User: What is the target?

Model: It is major sperm protein isoform alpha from Ascaris suum, which forms the filaments that let nematode sperm crawl. The site is mostly a surface of strands, with some adjoining loops.

User: Here are the sequences, each numbered sequentially rather than by an antibody scheme.

Target: AQSVPPGDINTQPSQKIVFNAPYDDKHTYHIKITNAGGRRIGWAIKTTNMRRLSVDPPCGVLDPKEKVLMAVSCDTFNAATEDLNNDRITIEWTNTPDGAAKQFRREWFQGDGMVRRKNLPIEYNL

Starting nanobody: EVQLQASGGGLVQPGGSLRLSCAASGITLEDSVRSWYRQAPGKQREVVATIYDNGRLKYQDSVEGRFTISRDMAKNTVYLQMNSLKPEDTAVYFCNAELVDDEIHQYWGQGTQVTVSS

Structure prediction before any mutation:
């Protein structure tokens, strides 16, 4: 069991992800996720709109001070007709069990250890 | 001012090879993610290969094993070695640099045409 809360992460960008018009081609940007805490973490991504938003890689493991660049892609869509105001990416993370191999395991999020979350809203410039 | 200069395109027979180059100024390889994209007529632009600041490589499935992305840190240049070229590789190829920061910074080179035909 994990009774210790996971430490912080840092992201760049830190506040939001911004895509720019026109939206008639697929756009890919990256965010940097850094483990700013003192323990190894497992991390994973949730998105609000799986039809047009995708991430790669969608999950991983980070030792302290380690970072990953995650691609965030937006497929084409009709900006005049679709809801632009409720999309976000959520980064979830938790401590890995002591002695676990450095390989992501989904079950780390399904136990009684604390899971922390950070939301990055998506803005679509028109 | 960031500038990317792509070169190396041309006409080649199937099975042939080409090497694309993308020289950059105003940005360094260690500060950026570099990619090659391509766009065939009537198709959406697609990523072909990416080299990350830590040297990690990512390829589109259809080119893996045939194309190799590489970099020369001293020349601030990214290369795409394209071997075993097929007609479906015909496209305009673009190089891209992304500076990962608190603001989105993407930079594009001019396209270079690659044509694979007999």
């Amino acid at each position: 069991a994990q009774s210790v809360p996971p430490g912080d992460i840092n992201t760049q960008p830190s506040q939001k992800i911004v895509f720019n018009a026109p939206y008639d081609d697929k756009h890919t940007y990256h965010i940097k996720i850094t483990n700013a805490g003192g323990r190894r973490i497992g991390w994973a991504i949730k998105t609000t709109n799986m039809r047009r938003l995708s991430v790669d890689p969608p999950c991983g493991v980070l030792d302290p001070k380690e970072k990953v660049l995650m691609a965030v892609s937006c497929d084409t869509f009709n900006a005049a007709t679709e809801d632009l105001n409720n999309d976000r990416i959520t980064i979830e993370w938790t401590n890995t069990p002591d002695g676990a191999a450095k390989q992501f395991r989904r079950e780390w999020f399904q136990g009684d250890g604390m899971v922390r979350r950070k939301n990055l809203p998506i803005e679509y410039n028109l | 001012e960031v500038q990317l200069q792509a070169s190396g395109g041309g006409l080649v027979q199937p099975g042939g090879s080409l090497r694309l180059s993308c020289a950059a100024s105003g940005i360094t390889l260690e500060d950026s993610v570099r990619s090659w994209y391509r766009q065939a007529p009537g198709k959406q632009r697609e990523v072909v290969a990416t080299i990350y600041d830590n040297g990690r490589l990512k390829y589109q499935d259809s080119v893996e094993g045939r194309f190799t992305i590489s970099r020369d840190m001293a020349k601030n240049t990214v290369y795409l070695q394209m071997n075993s070229l097929k007609p479906e590789d015909t496209a305009v190829y673009f190089c891209n640099a992304e500076l990962v920061d608190d603001e989105i910074h993407q930079y594009w080179g001019q396209g270079t045409q690659v044509t694979v035909s007999s």

How does it sit?

Model: Every complex here is a model, and every binding outcome a prediction drawn from it. The binder's CDR3 lies along target T28 to I31, while in CDR2, Y52 meets target H30 and L69, and K58 pairs with target D56.

User: The first trial swaps D to L at position 101, in CDR3. What happens?

Model: Predicted affinity falls sharply. D101 only grazes target Q12 and P13, yet with leucine no reliable pose emerges. A bulky hydrophobic group may suit this spot poorly.

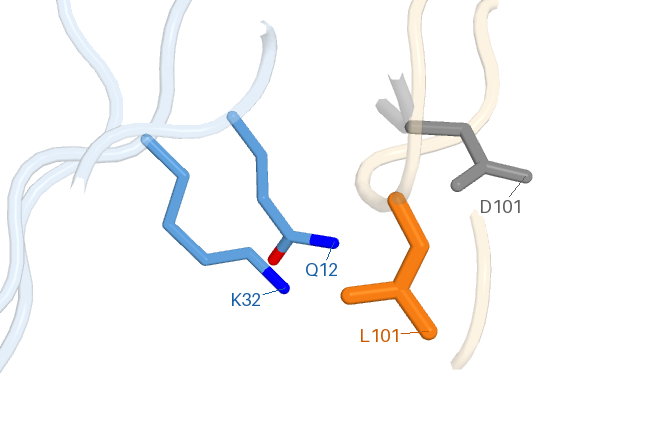
D to L at position 101 near target Q12 and K32, overlaid on the earlier pose, with the old side chain gray, the new orange and target residues blue. Only one of the repeated predictions is pictured each time, with dashes for its possible hydrogen bonds; the description keeps to bonds found in a majority of the models.

User: And D to Y at position 101, with D to G at position 102?

Model: The pair ranks far lower, without a dependable pose. Glycine cannot reproduce D102's side-chain hydrogen bonding to target S14, and tyrosine adds bulk at 101; either could be responsible.

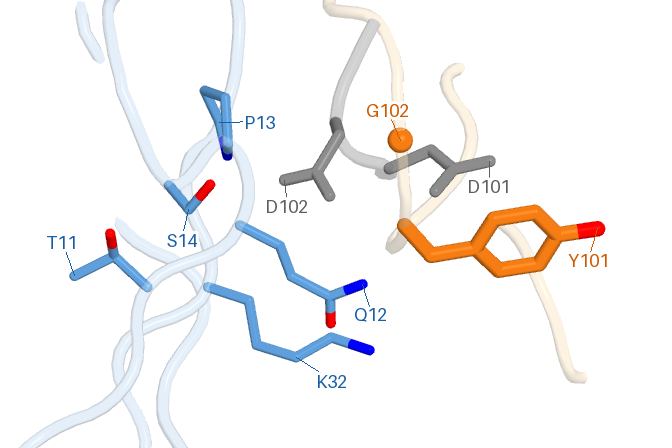
D to Y at position 101 and D to G at position 102, overlaid on the earlier pose near target P13 and S14.

User: What about V to Y at position 100?

Model: It is predicted to be strongly deleterious. V100 nestles against target H30, I31 and L69, where a large ring probably lacks room. The placement becomes uncertain.

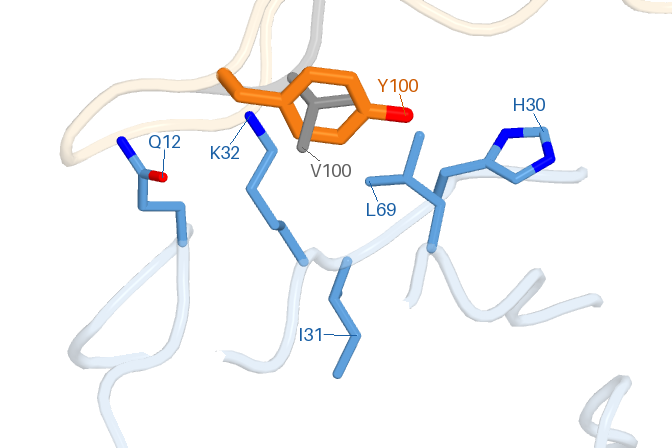
V to Y at position 100, beside target H30, I31 and L69.

User: I to K at position 104?

Model: That ranks lower. Isoleucine rests on target V18 and Y29, while lysine yields no convincing pose, perhaps because a charge suits those nonpolar surfaces badly.

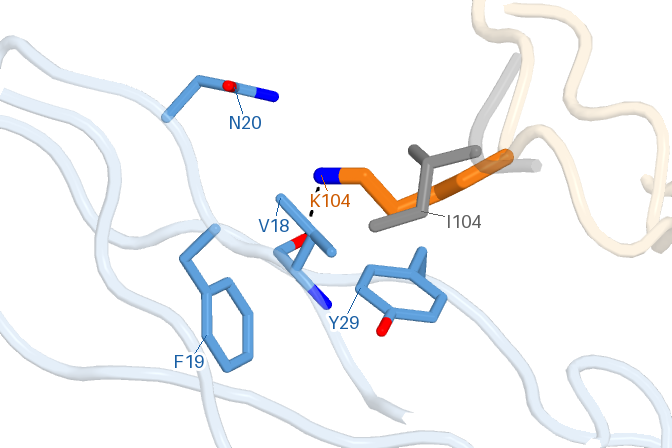
I to K at position 104, beside target V18 and Y29.

User: How about V to M at position 33, in CDR1, with E to L at position 98, in CDR3?

Model: Predicted affinity falls steeply, and the pose is unresolved. V33 only brushes target H30 and L69, but E98 packs against Y29 and H30 and hydrogen-bonds to H30's side chain and backbone. Leucine's side chain cannot make those bonds, though the methionine may also matter.

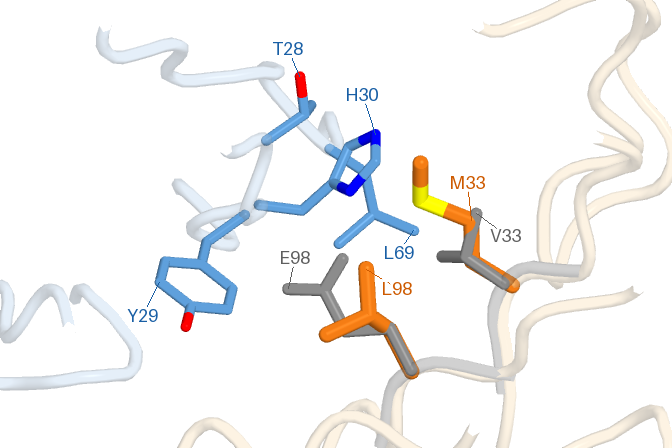
V to M at position 33 and E to L at position 98, overlaid on the earlier pose near target Y29, H30 and L69.

User: R to K at position 56, in CDR2?

Model: The swap is predicted to be deleterious and leaves the pose in doubt. Binder R56 only skims target L69 and lysine keeps the charge, so the contacts offer no explanation.

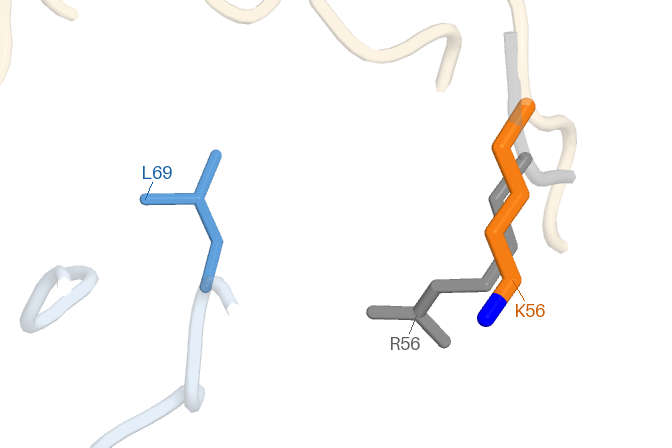
R to K at position 56, near target L69.

User: D to G at position 101, with D to E at position 102?

Model: This ranks higher and becomes the running best. G101 still just grazes target Q12 and P13. E102 keeps the hydrogen bonds to S14 and adds packing against P13 and S14. Glutamate's reach or glycine's flexibility could help, but their effects cannot be separated.

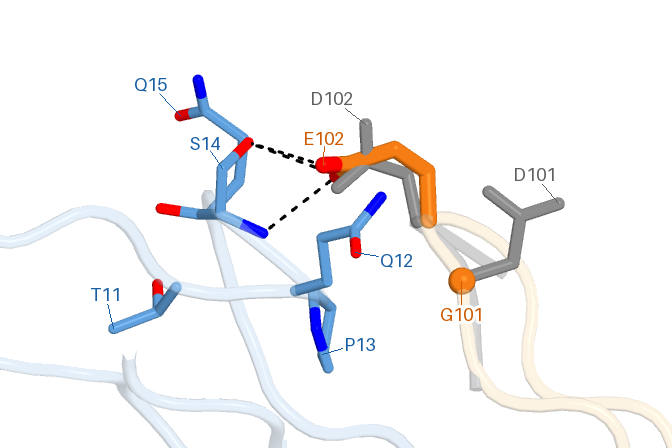
D to G at position 101 and D to E at position 102, beside target Q12, P13 and S14.

User: From there, L to K at position 99?

Model: It is predicted to be neutral and is not kept. Neither side chain at this CDR3 position holds a contact with the target, which may explain the tolerance.

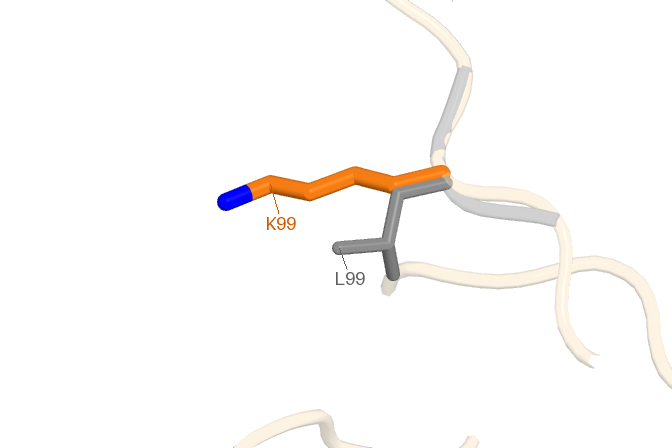
L to K at position 99, with no target residue close enough to show.

User: D to G at position 53, in CDR2?

Model: Predicted affinity falls. In the running best, D53 forms a salt bridge with target K67. Glycine gives that up, and added packing of binder V100 on target I31 apparently cannot compensate.

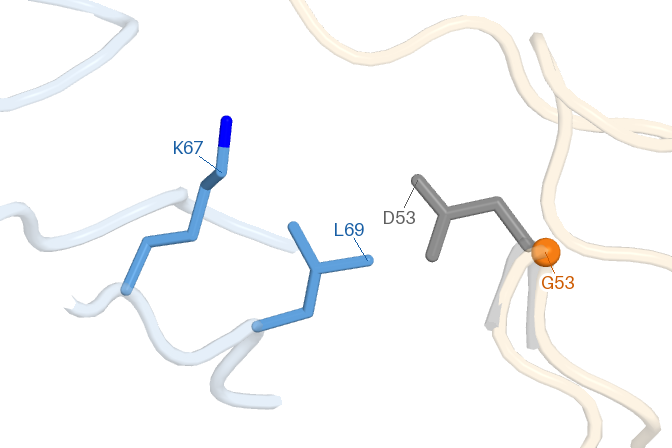
D to G at position 53, near target K67 and L69.

User: I to Y at position 104?

Model: It ranks about level, so isoleucine stays. Both residues lie against target Y29. Binder D31 and R56 gain salt bridges to target K67 and D56, and V100 gains packing, while Q106 loses its hydrogen bond to the target T28 backbone.

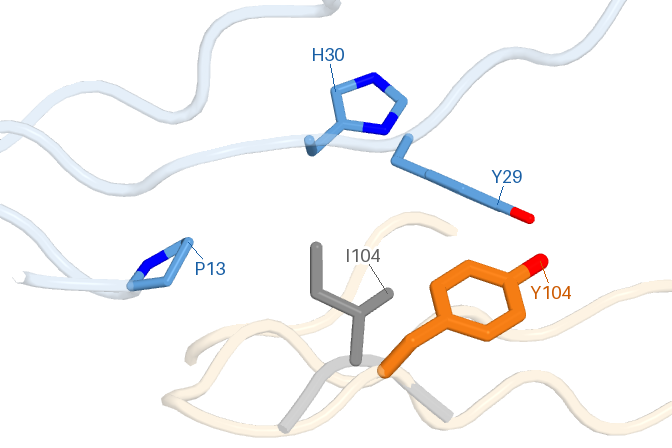
I to Y at position 104, near target P13, Y29 and H30.

User: D to T at position 53?

Model: This ranks lower, with no trustworthy pose. Threonine is polar but uncharged, so it cannot replace the salt bridge to target K67.

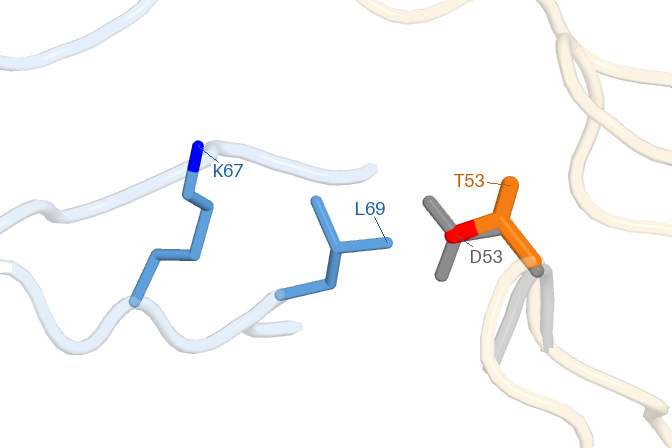
D to T at position 53, near target K67 and L69.

User: D to F at position 53, with I to L at position 104?

Model: Together they are predicted to be deleterious. F53 trades the bridge to target K67 for packing on L69. L104 keeps target Y29 and adds P13, while binder V100 loses target H30. The missing charge is a plausible cause, though neither swap is isolated.

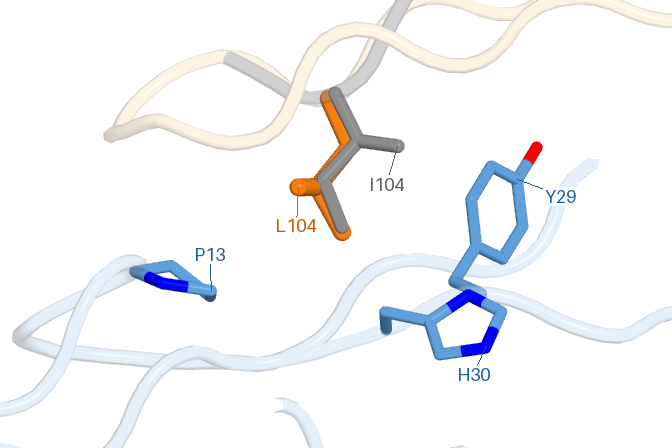
I to L at position 104, near target P13, Y29 and H30.

User: L to F at position 29, in CDR1?

Model: Predicted affinity rises sharply, making this the running best. Neither residue holds a target contact, but binder D31 now packs against target K32 and bridges to K67, and binder R56 bridges to target D56. Phenylalanine may help by shaping CDR1, although both bridges also appear with Y104 for no gain.

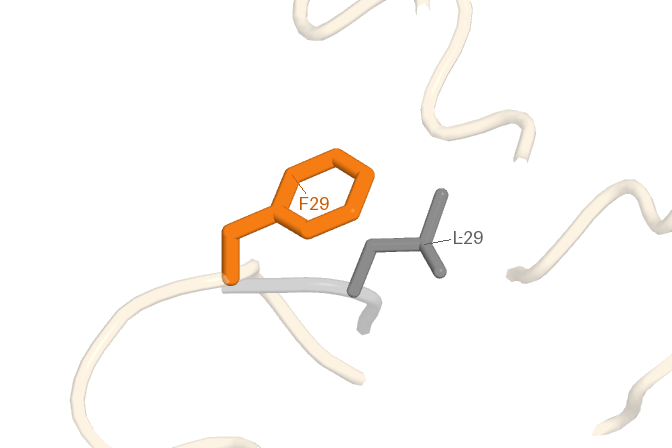
L to F at position 29, with no target residue close enough to show.

User: D to T at position 31, with S to Y at position 32?

Model: That ranks far lower. D31's salt bridges to target K32 and K67 give way to a hydrogen bond with K32 and packing on L69. Y32, like serine, only brushes L69. Binder R56 exchanges its bridge to target D56 for a hydrogen bond to L69's backbone, and K58 and V100 lose some packing. Losing the acid is the likelier cause, but the swaps come together.

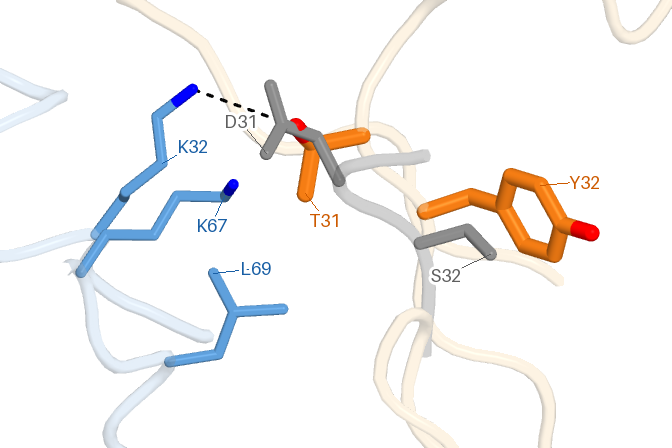
D to T at position 31 and S to Y at position 32, near target K32, K67 and L69.

User: V to Y at position 100, on this running best?

Model: Predicted affinity again falls steeply. Tyrosine keeps target K32 and L69 but loses H30 and I31, and binder D31 parts from both target lysines. The ring seems too large for valine's niche.

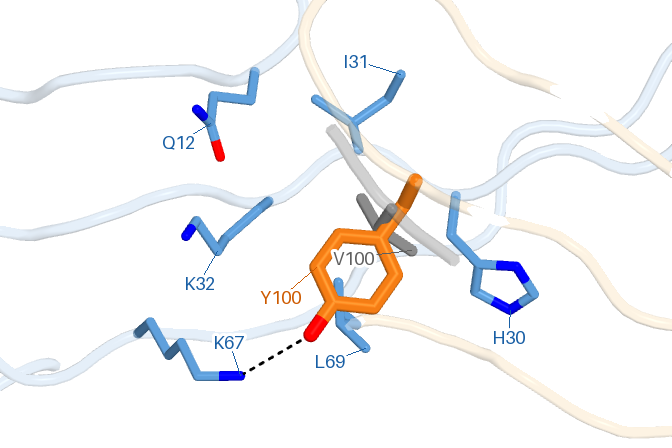
V to Y at position 100, near target H30, I31, K32, K67 and L69.

User: I to V at position 104?

Model: The swap is predicted to be neutral and is not carried forward. Valine still rests on target Y29, so a smaller nonpolar group seems sufficient.

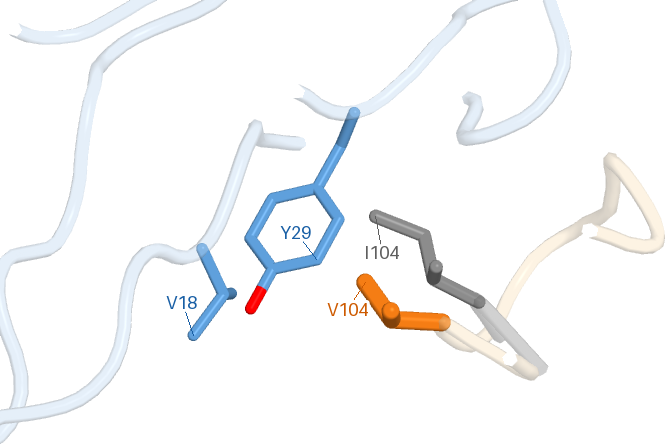
I to V at position 104, near target V18 and Y29.

User: S to W at position 32?

Model: It is predicted to be beneficial and joins the running best. Serine's faint touch on target L69 disappears, tryptophan makes no lasting target contact, and binder E102 stops packing on target S14. The contacts do not account for the gain.

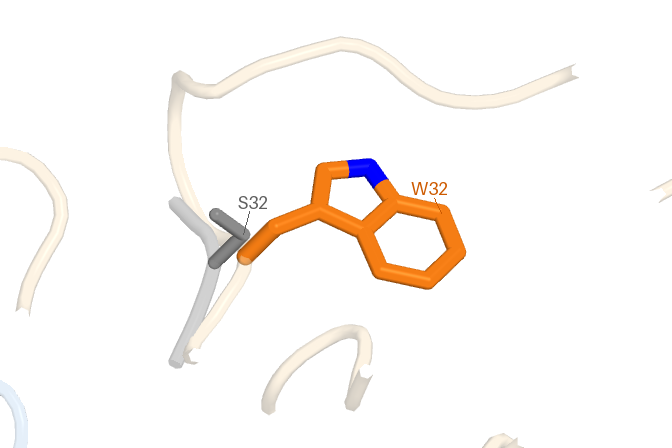
S to W at position 32, with no target residue close enough to show.

User: D to E at position 53?

Model: It ranks lower, so aspartate stays. Glutamate keeps the salt bridge to target K67, suggesting that side-chain length matters as well as charge.

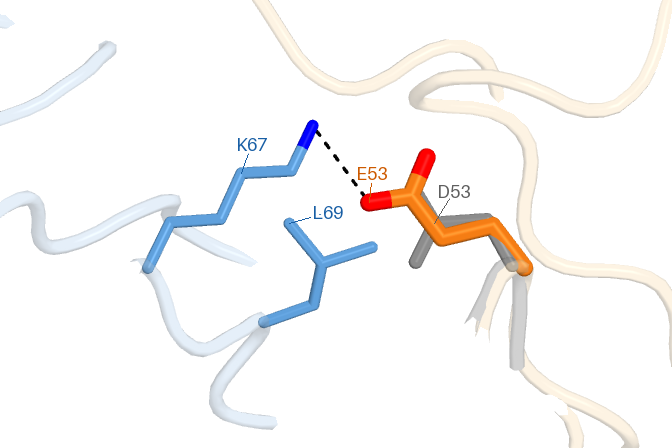
D to E at position 53, near target K67 and L69.

User: Which design is best overall?

Model: The one carrying F29, W32, G101 and E102. It ranks far higher than the start, with a confidently modeled interface.

Final nanobody: EVQLQASGGGLVQPGGSLRLSCAASGITFEDWVRSWYRQAPGKQREVVATIYDNGRLKYQDSVEGRFTISRDMAKNTVYLQMNSLKPEDTAVYFCNAELVGEEIHQYWGQGTQVTVSS

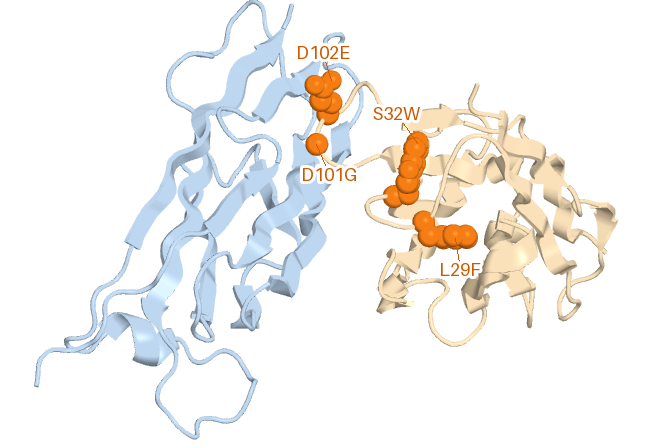
The final complex, with the target pale blue, the binder pale orange and side chains that differ from the start as orange spheres.

User: So what does this target want from a binder?

Model: The predictions favor a close fit around target H30: binder Y52 and E98 hydrogen-bond to it, V33 and the compact V100 pack against it, and G101 pairs with it backbone to backbone. Nearby, binder E103 bonds to target N20 and H27, and Q106 to the T28 backbone, though neither is varied here.

They also favor complementary charges. Binder E30, D31 and D53 meet target K67, D31 also reaches K32, and K58 pairs with target D56. Position 53 does best as aspartate. Aromatics at binder 29 and 32 help without steady target contact, as do G101 and E102 as a pair, while 104 accepts isoleucine, valine or tyrosine.

The predictions argue against tyrosine at 100, bulky hydrophobics at 101, lysine at 56 or 104 and, less certainly, removing the acids at 31 and 98.